Student: What chemical problem does this site pose?

Tutor: The target, a DUF4440 domain-containing protein from Candidatus Koribacter versatilis, mixes oily side chains with charged ones, so a binder must cover the former while accommodating the latter. Every structure and binding verdict here comes from computation, not experiment.

Student: The target sequence is MSSVEDEIRRVEERLRIAQLHCDPKVLDQLLDERMLLLSDGQPYFAKARIMEMYAPHAGPHLKSIHWRDSKIINFGTAAIVICRGEYISDQFNISLEFMRFWLHKGGQWKLIAGTISQPTTD

The starting nanobody is QVQLVESGGGLVQAGGSLRLSCTASGRTSGIVAMAWFRQAPGKEREFLATVEWNNDRTYYMDSVKGRFTISRDKGKNTVYLQMDSLKPEDTAVYYCTALRIDLGPEYYWGQGTQVTVSS

Co-folded model of the target and the binder:
């Protein structure tokens, strides 16, 4: 039997790969229909926007995405992930702080909320 | 959600200079980098320069290093491309882009501004 932590590591890896390869099918499977995202001060229902904007024809190619220093807080049927995400290409190297909220429902883990902040540079 | 408006294009003699501007509006707080690309007739879009928004780190395509300079005014959400020693081969439509990261990367493109370098 897989532990909650092992299951969360697997969906976190699926999320990373889906972002790296711009794979809307995997994103559709992972994102809850009512997912809330807080990235610039006001939460909003993000799934429809993400699905529109995450099309394969988008911008510069990424070399890699990394989830660094991941911490999983296990609540049984829910989990919170905190990590530093690195987005690397030949054209940039961006580091951001993430908090992601996962809920086990209908036999699978769904991303139900997330927050994003930029690290303090000074 | 993010709108990008380029300006500063036009006709210039070889050896001359132009400065392009691009201003971002809308949901700009999540922008992490802005960049310039160009597309010559019959060619694919090519990368020119990037500036990272929080640390001002810059990246350049090798063929434009020393001739082109990217800079920005963070208070105005504006990026600039100073183009010096222009050659006829620099003739292209120049596009501004912005990278915003929400859940994952989101790329935004301006409409482009034409630069024509005459012999």

Numbering is sequential, not by an antibody scheme. Edited residues are the binder's, and those they touch are the target's.

What about glutamate 52 to arginine, tyrosine 59 to arginine and leucine 103 to arginine? Glu52 hydrogen-bonds to Asn93's backbone, Tyr59 contacts Gln91 and Phe92, and Leu103, in CDR3, nestles among Leu31, Met35, Ile50 and Leu111.

Tutor: Predicted binding is greatly reduced, with no reliable pose. Burying charge at 103 is probably costly, but the edits share the blame.

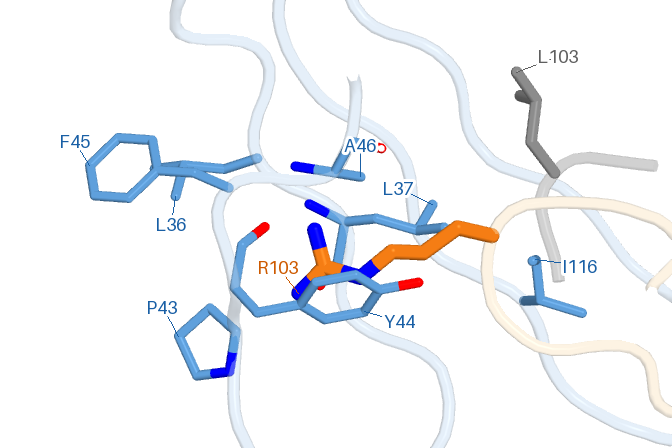
Leucine 103 to arginine, overlaid on the earlier pose near target Leu37, Tyr44 and Ile116, with old side chain gray, new orange and target blue. These views use one predicted model apiece and draw its polar contacts as dashes; the description keeps to bonds found in a majority of the models.

Student: Glutamate 52 to glycine, leucine 103 to alanine and tyrosine 107 to isoleucine? Tyr107 rests against Gly59 and Pro60.

Tutor: The modelled interface deteriorates sharply. The binder shifts: Gly52 has no lasting partner, Ala103 retains only Ile50, and Ile107 meets Gln91 and Phe92. Shrinking side chains may remove anchors.

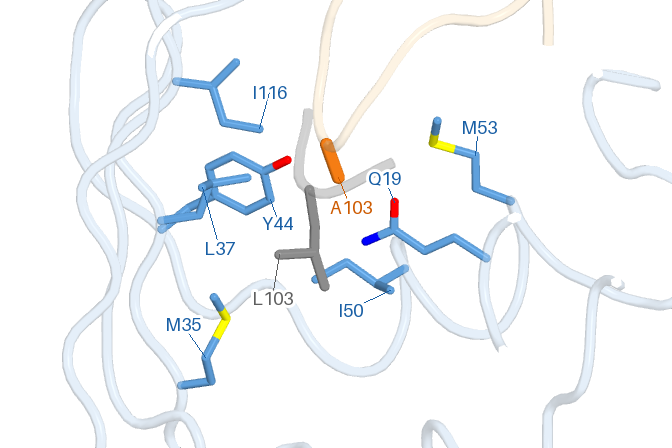
Leucine 103 to alanine, with target Gln19, Met35 and Ile50.

Student: Glutamate 52 to asparagine alone? Besides bonding to Asn93, this CDR2 glutamate touches Phe92 and Ile94.

Tutor: It is a far poorer predicted binder, lacking a dependable pose. Shorter, neutral asparagine probably cannot replace glutamate's grip on that strand.

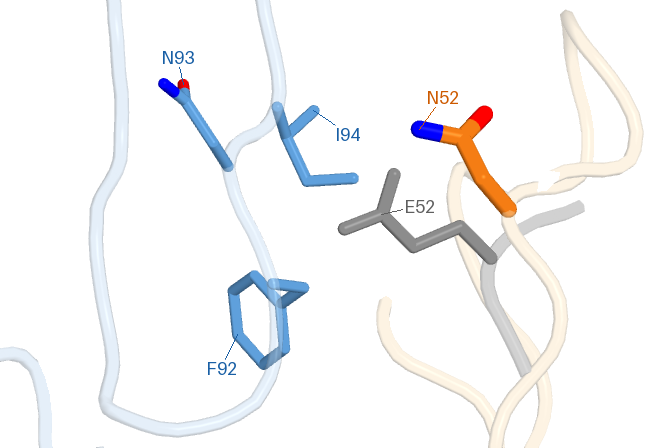
Glutamate 52 to asparagine, with target Phe92, Asn93 and Ile94.

Student: Arginine 100 to glutamate? This CDR3 arginine forms a salt bridge with Asp40 but lies near the positive Arg49.

Tutor: The modelled interface improves, making this the incumbent. Glu100 only grazes Arg49, so relief of repulsion is the likelier explanation. The binder's Tyr59 and Leu103 also gain hydrogen bonds.

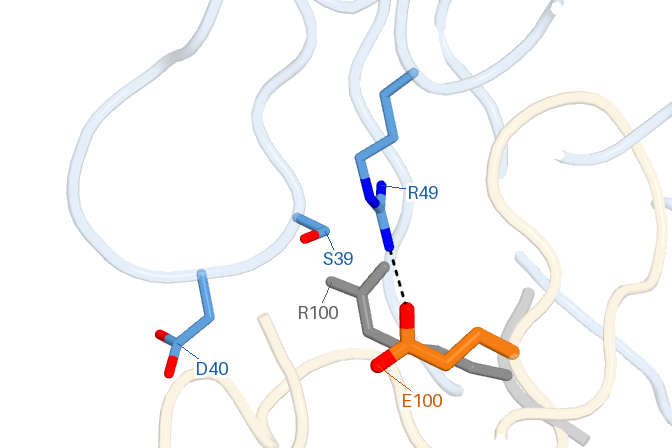
Arginine 100 to glutamate, with target Ser39, Asp40 and Arg49.

Student: Proline 105 to leucine? The proline touches Pro60, Leu62 and Tyr87.

Tutor: Predicted binding is reduced. Leu105 meets Tyr87 and Phe92, but the binder's Ile101 loses Tyr87 and Ile94, suggesting the loop rearranges.

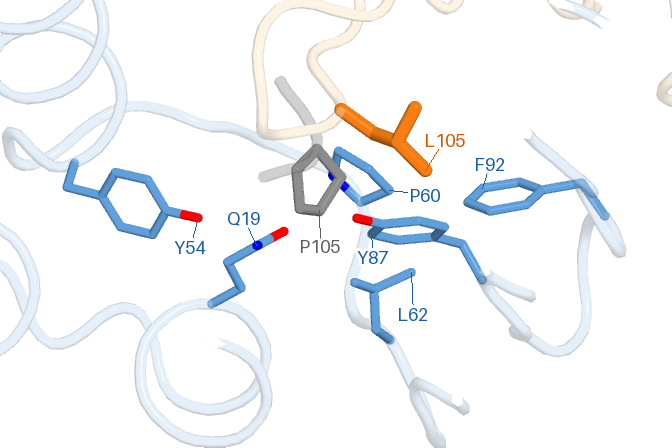
Proline 105 to leucine, with target Pro60, Leu62, Tyr87 and Phe92.

Student: Aspartate 102 to leucine? The aspartate touches Leu37, hydrogen-bonds to Tyr44 and pairs with Arg49.

Tutor: That is a poorer predicted binder. Leu102 contacts only Tyr44, apparently too little here to repay the lost polar bonds.

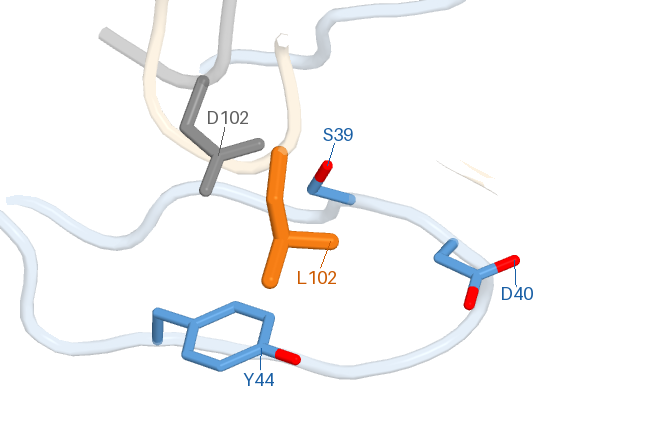
Aspartate 102 to leucine, the old binder overlaid on the new pose, with target Ser39, Asp40 and Tyr44.

Student: Proline 105 to leucine with glutamate 106 to lysine? Pro105 is as before, and Glu106 leans on Met53.

Tutor: The modelled interface deteriorates. Leu105 keeps proline's partners and adds Phe92, while Lys106 keeps Met53. The binder's Leu103 loses Leu31, but the contacts otherwise explain little.

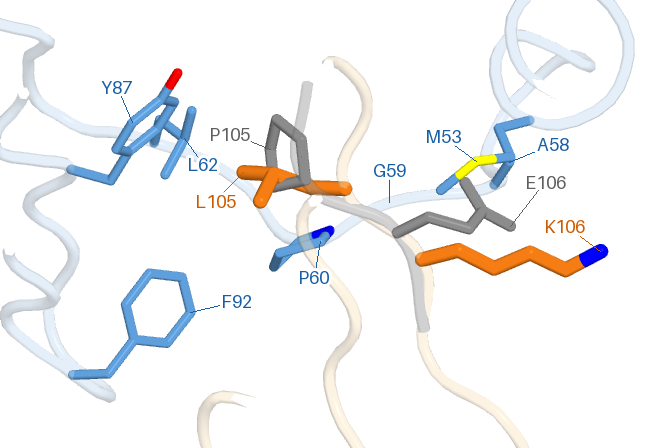
Proline 105 to leucine and glutamate 106 to lysine, with target Met53, Pro60 and Phe92.

Student: Valine 32 to asparagine with aspartate 102 to leucine? Val32, in CDR1, touches Ile94 and Gln118, and Asp102 still pairs with Arg49.

Tutor: Predicted binding is reduced. Asn32 keeps only Ile94, and Leu102 meets Leu37 and Met53, perhaps insufficient return for the salt bridge.

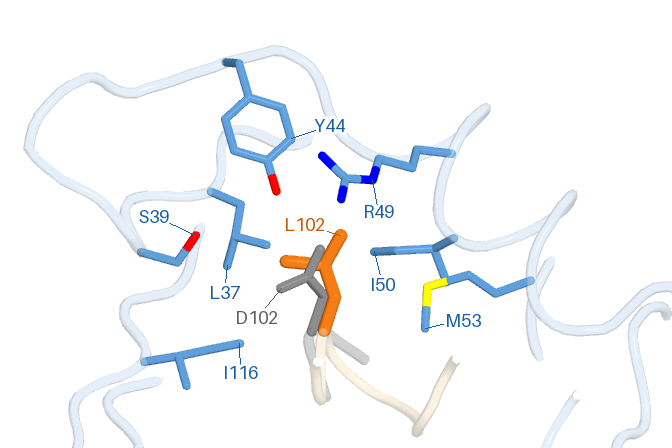
Aspartate 102 to leucine, with target Leu37, Arg49 and Met53.

Student: Valine 32 to asparagine with leucine 103 to tyrosine? Val32 is as before; Leu103 contacts Leu31, Met35 and Ile50, its backbone bonding to Tyr54.

Tutor: The pair gives a poorer predicted binder. Asn32 hydrogen-bonds to Gln118, and Tyr103 reaches Phe98, Ile116 and the target's Arg100, but loses Leu31 and Met35. Either edit could be responsible.

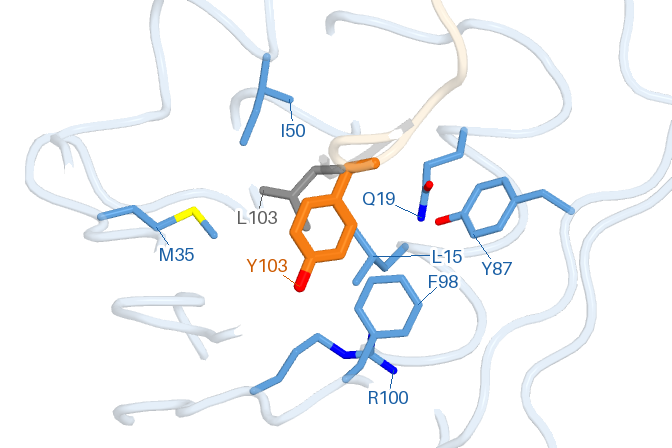
Leucine 103 to tyrosine, with target Ile50, Phe98 and Arg100.

Student: Those two edits plus asparagine 54 to glycine? Asn54, in CDR2, just brushes Gln118, Pro119 and Thr121.

Tutor: The modelled interface deteriorates against the incumbent. Gly54 skims Thr121, while Tyr103 moves to Leu37, Tyr44 and Arg49, seemingly displacing the binder's Asp102 from those partners.

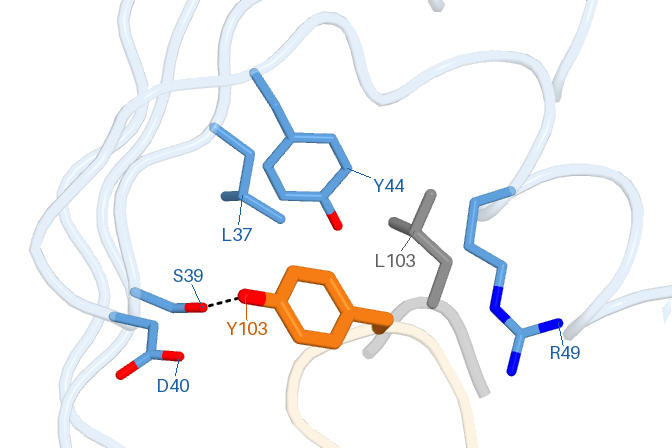
Leucine 103 to tyrosine, the old binder overlaid on the new pose, with target Leu37, Tyr44 and Arg49.

Student: Leucine 103 to tyrosine with glutamate 106 to lysine? Leu103 occupies its oily pocket, and Glu106 touches Met53.

Tutor: Predicted binding is improved, and both edits join the incumbent. Lys106 stays on Met53. Tyr103 contacts Leu15, Gln19, Met35, Leu37, Ile50, Phe98 and Ile116, and hydrogen-bonds to the target's Arg100. A fuller pocket plausibly helps, though neither edit is isolated.

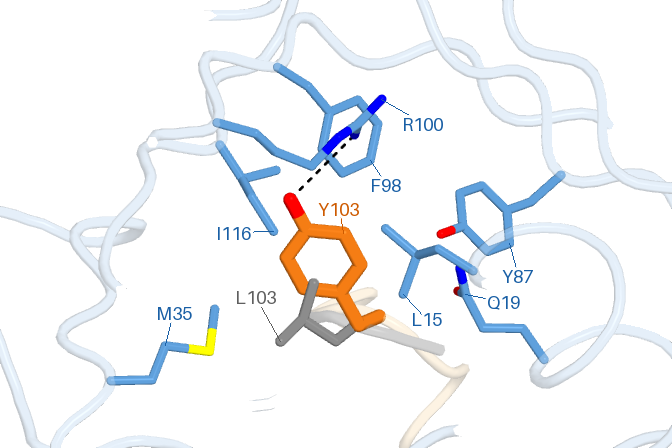
Leucine 103 to tyrosine, with target Leu15, Met35, Phe98 and Arg100.

Student: Valine 32 to threonine, glutamate 52 to tryptophan and tyrosine 59 to histidine? Val32 touches Ile94 and Gln118; the others bond to Asn93's backbone.

Tutor: The result is a much poorer predicted binder, with no trustworthy pose. Losing Glu52 might suffice, given the lone asparagine trial.

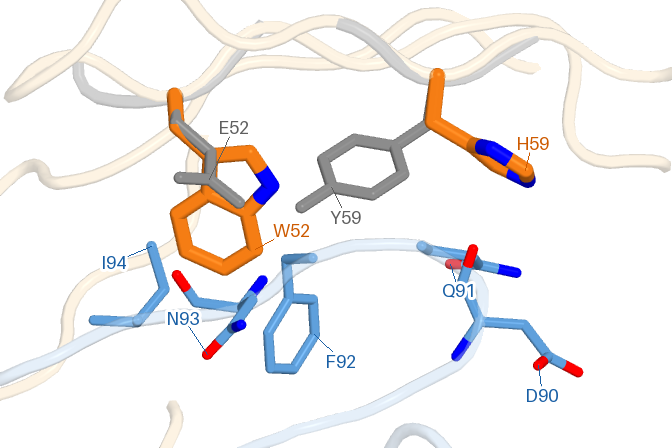
Glutamate 52 to tryptophan and tyrosine 59 to histidine, overlaid on the earlier pose, with target Gln91, Phe92 and Asn93.

Student: Asparagine 54 to leucine with aspartate 102 to leucine? Asn54 now hydrogen-bonds to Gln118, and Asp102 bonds to Ser39, Tyr44 and Arg49.

Tutor: Predicted binding is sharply reduced. Leu54 meets Pro119 and Thr121, Leu102 only Ser39, and the binder's Tyr103 loses Leu15 and Gln19. The loop may sit less deeply.

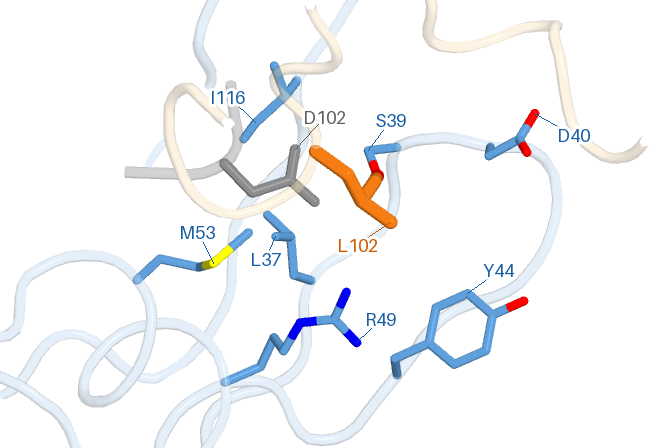
Aspartate 102 to leucine, with target Ser39, Tyr44 and Arg49.

Student: Leucine 99 to phenylalanine? This CDR3 leucine lies against Phe92.

Tutor: The modelled interface deteriorates severely, and no convincing pose emerges. The rigid ring may simply not fit.

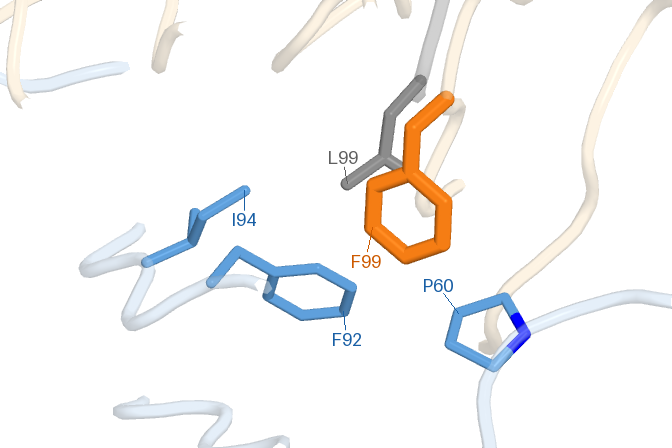
Leucine 99 to phenylalanine, with target Pro60, Phe92 and Ile94.

Student: Asparagine 54 to glycine, aspartate 102 to leucine and proline 105 to leucine? Asn54 and Asp102 hold those same polar bonds, and Pro105 touches Pro60 and Leu62.

Tutor: This is a better predicted binder and becomes the incumbent. Gly54 hardly touches the target, Leu102 contacts Leu37, Arg49, Ile50 and Met53, and Leu105 adds Tyr87 and Phe92. Each edit appears in earlier setbacks, so the broader hydrophobic packing probably depends on the combination.

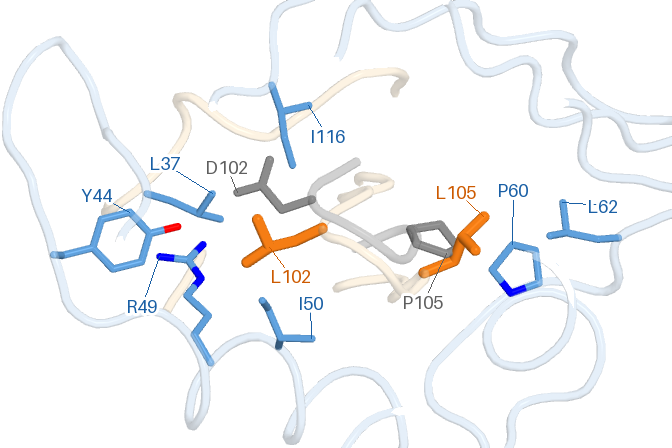
Aspartate 102 to leucine and proline 105 to leucine, with target Leu37, Ile50, Pro60 and Leu62.

Student: Tyrosine 103 to histidine? The tyrosine fills the pocket around Leu15, Met35, Phe98 and Ile116.

Tutor: Predicted binding is greatly reduced. His103 leaves the pocket and hydrogen-bonds to Tyr44; it is probably too polar for that lining.

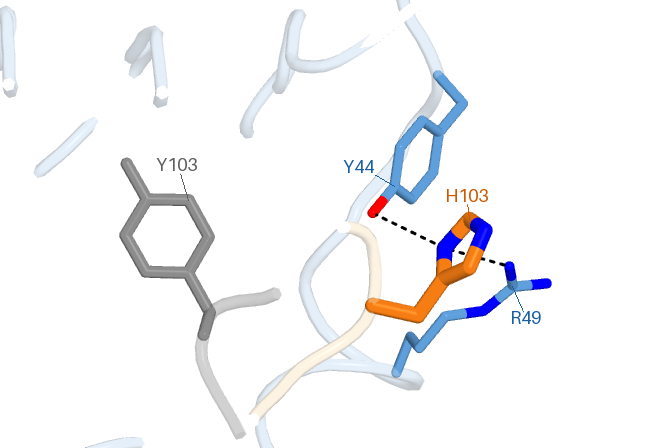
Tyrosine 103 to histidine, the old binder overlaid on the new pose, with target Tyr44 and Arg49.

Student: Which design is best overall?

Tutor: The one carrying Gly54, Glu100, Leu102, Tyr103, Leu105 and Lys106, a far better predicted binder than the start, with a confidently modelled interface: QVQLVESGGGLVQAGGSLRLSCTASGRTSGIVAMAWFRQAPGKEREFLATVEWGNDRTYYMDSVKGRFTISRDKGKNTVYLQMDSLKPEDTAVYYCTALEILYGLKYYWGQGTQVTVSS

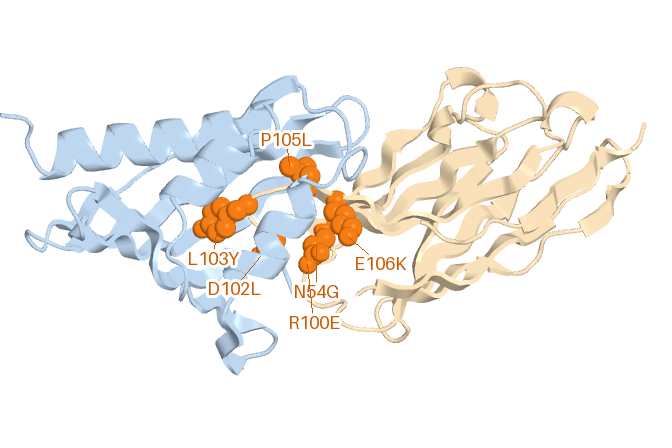
The final complex, target pale blue and binder pale orange, with changed side chains as orange spheres.

Student: What does this target want?

Tutor: The predictions favor a hydrophobic CDR3: Tyr103 in the pocket by target Met35 and Phe98, Ile101 against target Tyr87 and Leu96, and Leu99 against target Phe92. Glutamate suits binder position 100, where it ends up pairing with target Arg49. Leucines at 102 and 105 are favored only together, in a design also carrying Gly54 and Tyr103.

They also favor keeping the binder's Glu52 and Tyr59 bonded to target Asn93's backbone, with Val32 against target Ile94. Avoid replacing Glu52, phenylalanine at 99 and histidine at 103; arginine or alanine at 103 and asparagine at 32 are suspect too, though never tried alone.